# A helical minibinder against holo-[acyl-carrier-protein] synthase

The starting design was a 75-residue, three-helix minibinder modelled against holo-[acyl-carrier-protein] synthase from the Terrabacteria group. All structures and outcomes here were computed rather than measured, and remain plausible but untested predictions.

Target sequence: MIKGIGIDICQISRMSLDLYKKILTHEEILLYNDLKHEQRKKEFLAGRFSAKEAIYKALSALEKDIYMQDIVILYDDKNKPYVSKPIYKDKHIWISISHEKEYAIAQAIVESIEK

Starting binder: GLEEILEEMRKAMKKLKNAPPDQIEEAIDAQAKRLVKAFRDNGYPVSVASLRKDLQDALDSLENRPDFLLSLAQR

Predicted structure:
Amino acid sequence: MIKGIGIDICQISRMSLDLYKKILTHEEILLYNDLKHEQRKKEFLAGRFSAKEAIYKALSALEKDIYMQDIVILYDDKNKPYVSKPIYKDKHIWISISHEKEYAIAQAIVESIEK
Amino acid sequence: GLEEILEEMRKAMKKLKNAPPDQIEEAIDAQAKRLVKAFRDNGYPVSVASLRKDLQDALDSLENRPDFLLSLAQR
């Protein structure tokens, strides 16, 4: 059963690299620092901002105090983004992040796992 | 299932960001109706009004993004 949804869009060119410490957790900063070009860094930040906004919206009825620093998005072995934190036993957070020219678009779905 | 819904959500936003300003309200309504069907087909009883609001809020944040980022950065 779906418990919540979120959707967000962010214009990549308007992303400020100065925001990376506010948007990214330490684990994600390691990924960010491996990116060579400023444009790739902006795309990464815009994707993470929009994804974490979408996750926040999807969780908003379930979690009162979830912030950007509470959410960790990593890549799986197929290079698809997934939510590494938070992890729940009774629900799962599904995400999708895409970059469309000038925009990052992100979607989140919170699904009940059991019973 | 959910991968299909995520893709339909992506498609909706892609269409809306490209919609002409004089057609945007009609486009939001159309995409909300398409998403309602996708969600209901997967067991999520959501209203058109609720999805229309979610899509509108996302598009509104696009124009107000710099102020939102600054507010978030200050907190």

Helix 1 lay across the target's strands, with binder L2, L6, M9 and M13 covering a surface that included target I7, I9, W94 and I109. Helix 2 and the following loop met target I2 and I5, while helix 3 ran past target D8 toward target F49 and L19.

Each mutant was compared with the parent, meaning the best design up to that point. Residues belong to the binder unless marked as the target's.

## Helix 1 and the target's strands

The first mutant combined K17P and L69I. K17 had rested against target I9 and Y103, and L69 against target L19. The mutant ranked about level with the parent, which was retained. Both new residues kept those partners, suggesting that the lysine's charge contributed little.

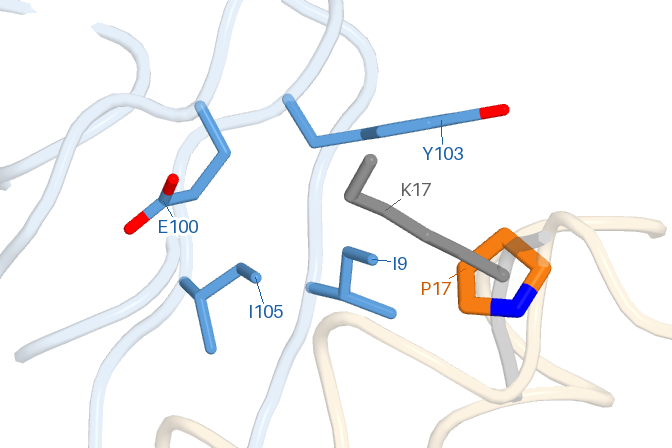
K17P beside target I9, E100, Y103 and I105, with the old side chain in gray, the new one in orange and target residues in blue. Dashes in these pictures mark polar contacts in a single prediction; some don't hold up in repeat predictions, and the text doesn't count them.

M9L changed a methionine lying against target I7, Q107 and I109, and L51P changed a leucine that only grazed target I5. The pair ranked far lower and was dropped. The mutant could not be placed reliably on the target, so its contacts were unknown. Proline may have disrupted helix 3, or branched leucine may have fitted poorly where flexible methionine had been.

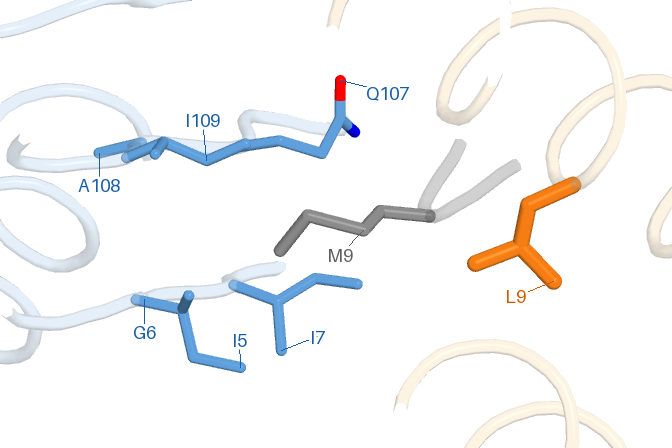
M9L laid onto the parent's pose, near target I5, I7, Q107 and I109.

Next came L6I with Y44W. L6 had reached target I95, S96, Q107, A108 and I109, while Y44, in the loop, touched target I2. These mutations were predicted to destabilize the complex greatly and were discarded. I6 met only target W94 and I109, and R10 lost its salt bridge to target E100, although W44 spread over target I2, K3 and G4. Isoleucine's branching near the backbone may have cost it the leucine's reach, or the bulky tryptophan may have shifted the binder.

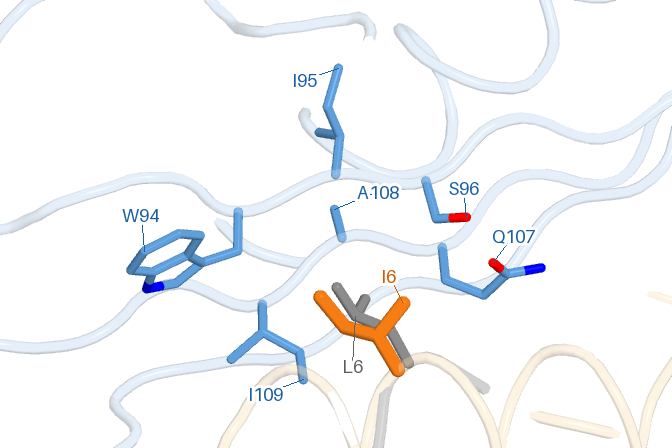
L6I among target W94, I95, S96, Q107 and I109.

L2I and E3R altered the start of helix 1, where L2 touched target I2, W94, I109 and E111 and E3 had no consistent partner. The mutant was superior by the score and became the parent. Binder I2 kept the same neighbours, and R3 now lay against target W94. Arginine's flat, charged end suits an aromatic ring, which could explain the gain, though neither mutation was tested alone.

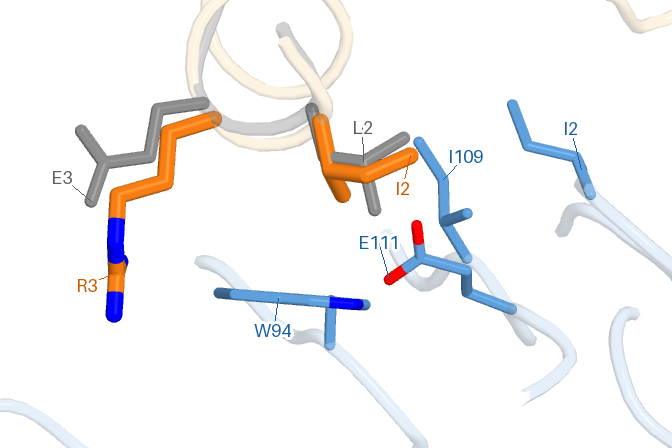
L2I and E3R with target I2, W94, I109 and E111.

M13F was paired with L55I. M13 had nestled among target I7, I9 and I105, and L55 had brushed target I7. The result ranked far lower, so the parent stayed. F13 kept the methionine's partners, but I55 lost touch with the target, K14 lost its salt bridge to target E100, and K17 left target I9. A rigid ring at position 13 may have pushed helix 1 out of place.

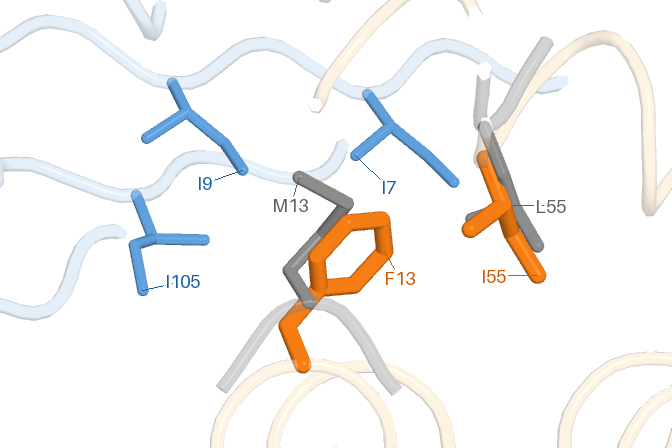
M13F and L55I near target I7, I9 and I105.

I2L restored leucine beside target I2, W94, I109 and E111, while E63P replaced a helix 3 residue with no lasting target contact. This mutant was far inferior by the score and was set aside. L2 retained those partners, but L62 lost target C10 and Q11, and P63 and P66 approached target R14. Proline cannot donate a backbone hydrogen bond, so a distorted helix 3 seemed the likelier cause.

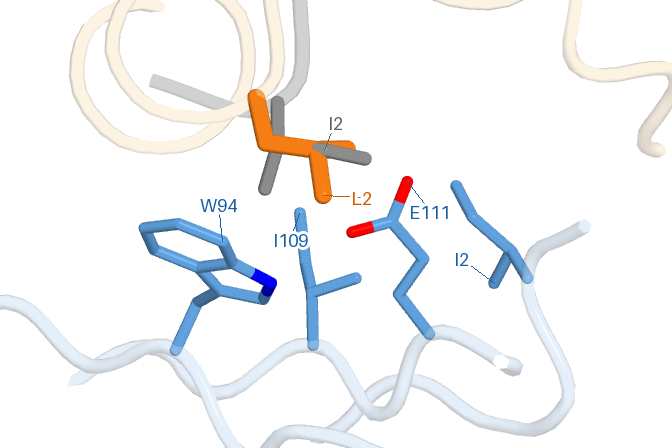
I2L against target I2, W94, I109 and E111.

## Helix 3 and the region around target D8

Y44T shortened a loop residue that by now touched target I2 and I5. It came with R65Q, replacing an arginine that formed a salt bridge with target D8, made a backbone hydrogen bond to target R14 and touched target F49. The mutant ranked higher, and both mutations were carried forward. T44 still met target I2. Q65 settled against target C10, Q11 and R14 and hydrogen-bonded to the backbone of target Q11. L69 gained target M15 and F49, while F68 lost target C10, R14 and M15. A well-placed neutral amide may have been worth more here than the salt bridge, though the smaller loop residue could also have helped.

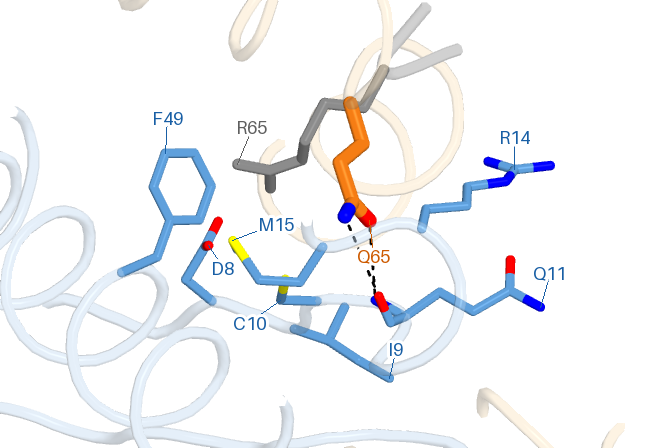
R65Q amid target D8, C10, Q11, R14 and F49.

D54Q, S61D and F68R all fell on helix 3. D54 had touched target I5, S61 had hydrogen-bonded to target D8, and F68 had leaned on target F49. Together they were predicted to stabilize the complex, and the mutant became the parent. Q54 added a hydrogen bond to the backbone of target I5. R68 kept target F49 while forming salt bridges with target D8 and E53, and D61 paired with target K57. The new polar network probably outweighed repulsion between D61 and nearby target D8.

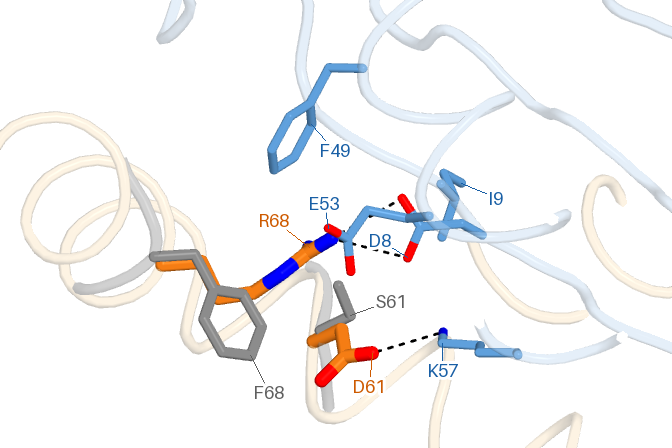
F68R and S61D with target D8, F49, E53 and K57.

L51F enlarged a residue now resting on target I5, and Q65G removed the side chain that met target C10, Q11 and R14. The mutant ranked far below the parent and was not kept. F51 stayed on target I5, whereas G65 made no stable contact. New contacts farther along, including L72 with target L19, did not compensate. Losing the glutamine's packing and hydrogen bond, together with glycine's weak helix preference, offered a likely explanation.

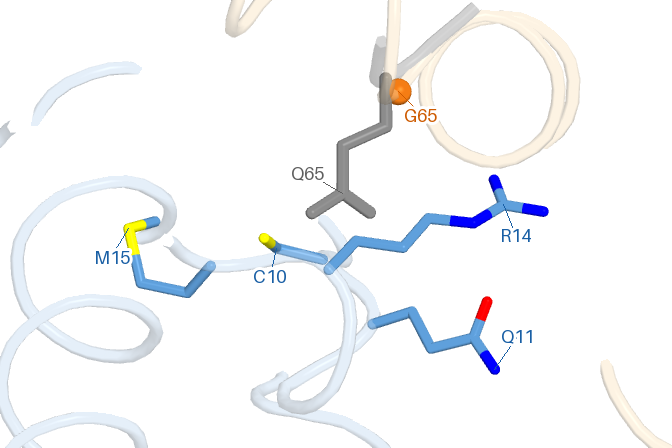
Q65G beside target C10, Q11, R14 and M15.

## Helix 1 and the edge at target E100

I5L, R10K and L51S were made together. Binder I5 had touched target I109, R10 had paired with target E100, and L51 had covered target I5. The mutant was about equal by the score, leaving the parent in place. L5 only skimmed target I2 and I109, K10 lay against target Q107, and S51 had no regular partner. Neither the R10 salt bridge nor the L51 contact appeared essential in this setting.

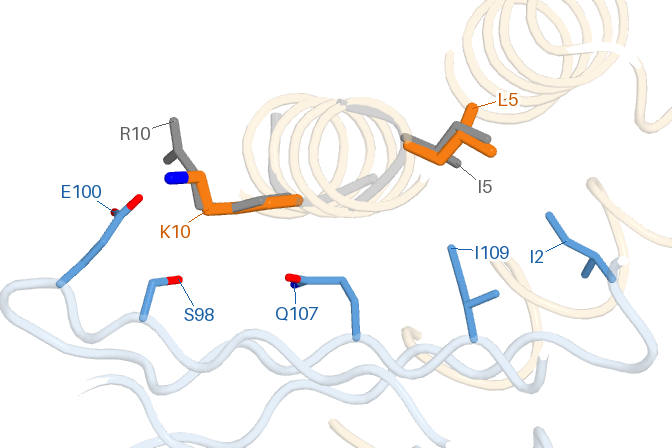
R10K and I5L near target I2, E100, Q107 and I109.

K14L replaced the other salt-bridge partner of target E100, and R75Q changed the last residue, which made a backbone hydrogen bond to target K22. This mutant ranked higher and took over as parent. L14 lay against target E100 and I105, Q75 preserved the hydrogen bond, and V46 gained target I2 as binder I2 lost it. Extending the hydrophobic face toward target I105 plausibly helped, with R10 still available to pair with target E100, but the two mutations were not separated.

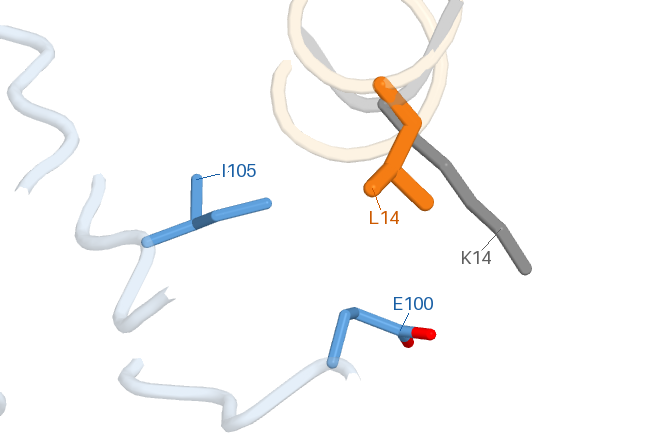
K14L next to target E100 and I105.

R3F and K17W put aromatic rings at both ends of helix 1, where R3 had met target W94 and K17 had met target I9 and Y103. The pair was inferior by the score and was left behind. W17 added target E100 and I105, but F3 hardly reached target W94, and L6 lost it too. Added bulk at one end may have loosened the other, or phenylalanine may simply have been a poor substitute for arginine.

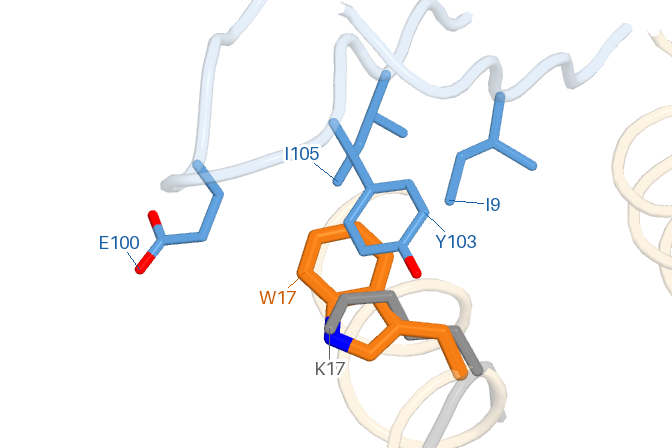
K17W with target I9, E100, Y103 and I105.

## Helix 3 from target I5 to target F49

Q54S, D61Y and L62I came next. Q54 had touched target I5 and I7 and hydrogen-bonded to the former's backbone, D61 had paired with target K57 near target D8 and E53, and L62 had covered target I9, C10 and Y103. The mutations were predicted to destabilize the complex and were not adopted. S54 lost the hydrogen bond, Y61 touched target K57 without a salt bridge, and I62 kept only target I9. Any relief from charge repulsion apparently failed to offset these losses.

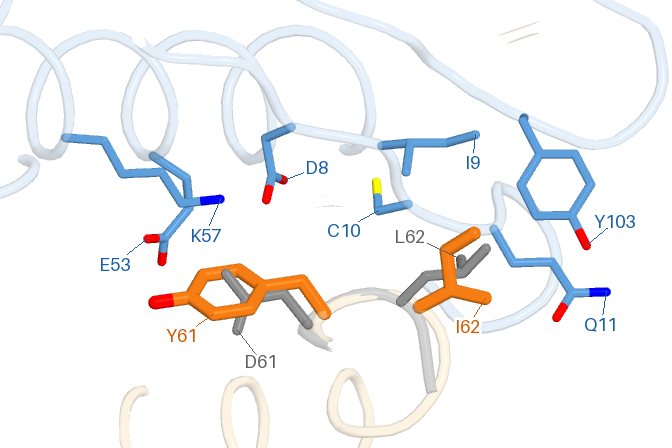
L62I and D61Y among target D8, I9, C10, E53, K57 and Y103.

Q54D returned aspartate to the position bonded to the backbone of target I5. R68N shortened the arginine that joined target D8 and E53 and lay on target F49. The mutant ranked lower, and the parent was retained. D54 touched target I5 without the hydrogen bond, and N68 had no persistent contact. Leaving the target's acidic pair without its positive partner, with D61 still nearby, was a plausible cause.

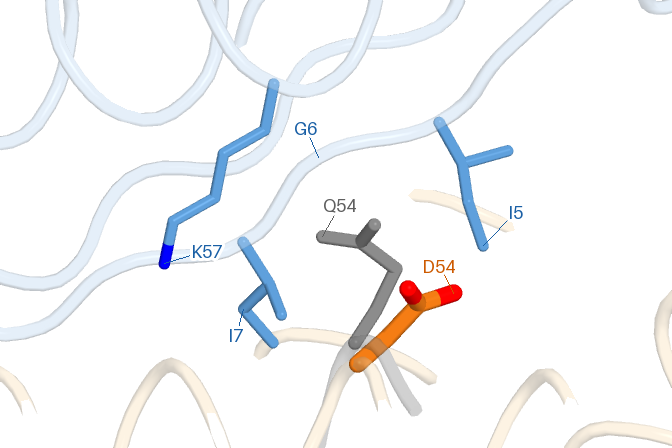
Q54D near target I5, G6, I7 and K57.

Q54A removed that same glutamine from target I5 and I7, while L55Q put a polar group where leucine touched target I7. Predicted stability was essentially unchanged, so the parent stood. A54 touched only target I7, and Q55 scarcely reached it. The hydrogen bond from position 54 thus looked dispensable, pointing toward positions 61, 62 and 68 as the likelier sources of the two preceding losses.

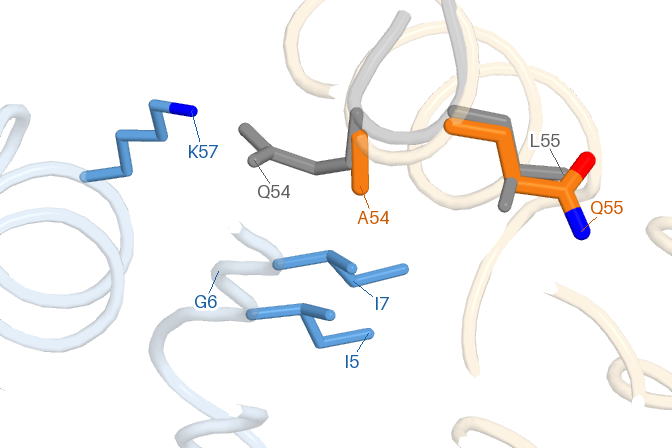
Q54A and L55Q alongside target I5, G6, I7 and K57.

L51A trimmed the leucine on target I5, and L69Y enlarged the one among target M15, L19 and F49. The mutant was inferior by the score and was dropped. A51 lost contact, while Y69 kept the same partners. The contacts did not clearly explain the result, but since serine had been tolerated at position 51, the larger, more polar tyrosine was the stronger suspect.

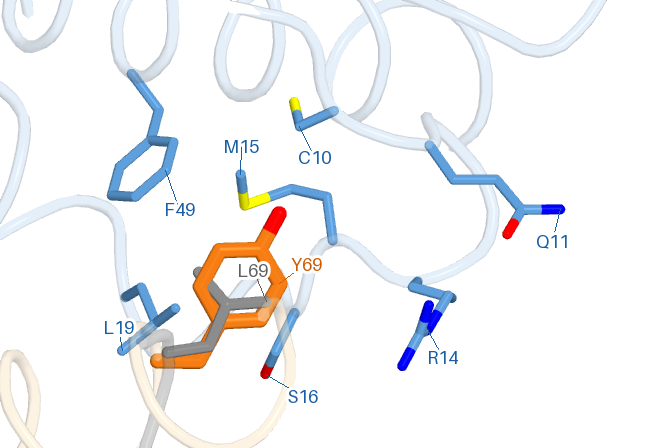
L69Y surrounded by target R14, M15, L19 and F49.

## The whole interface

The best design was the parent established by K14L and R75Q, which also carried L2I, E3R, Y44T, D54Q, S61D, R65Q and F68R. It ranked far higher than the start, and its interface was predicted with confidence.

Final binder: GIREILEEMRKAMLKLKNAPPDQIEEAIDAQAKRLVKAFRDNGTPVSVASLRKQLQDALDDLENQPDRLLSLAQQ

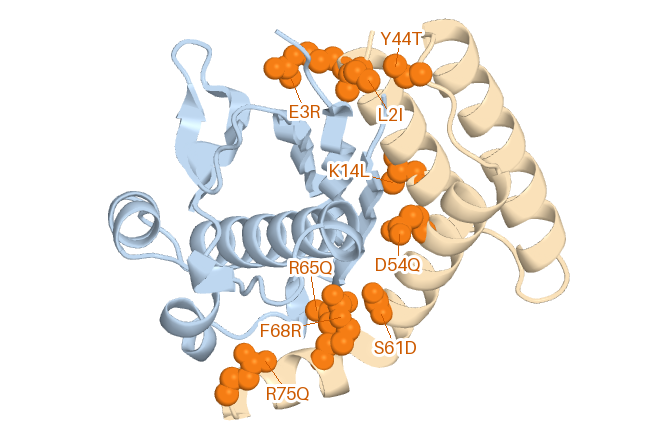
The final complex, with the target in pale blue, the binder in pale orange and side chains that differ from the start as orange spheres.

The predictions favor an aliphatic face over the target's strands: L6, M9, M13 and L14 covering target I7, I9, I105 and I109, with R3 beside target W94. Along helix 3, they favor leucine at 62 against target I9, C10 and Y103, and a medium-sized aliphatic residue at 69 near target M15, L19 and F49. The preferred polar partners are a glutamine at 65 reaching the backbone of target Q11, a long positive side chain at 68 for target D8 and E53, and an acid at 61 for target K57. Because mutations always came in groups, each of these assignments is an inference.

Positions 5, 10, 51, 54 and 55 appear more forgiving. The predictions argue against proline or glycine within helix 3, isoleucine in place of leucine at 6 or 62, and aromatic bulk at 3, 13, 17 or 69. On this target, they favor side chains of fitting shape and charge over those that merely add size.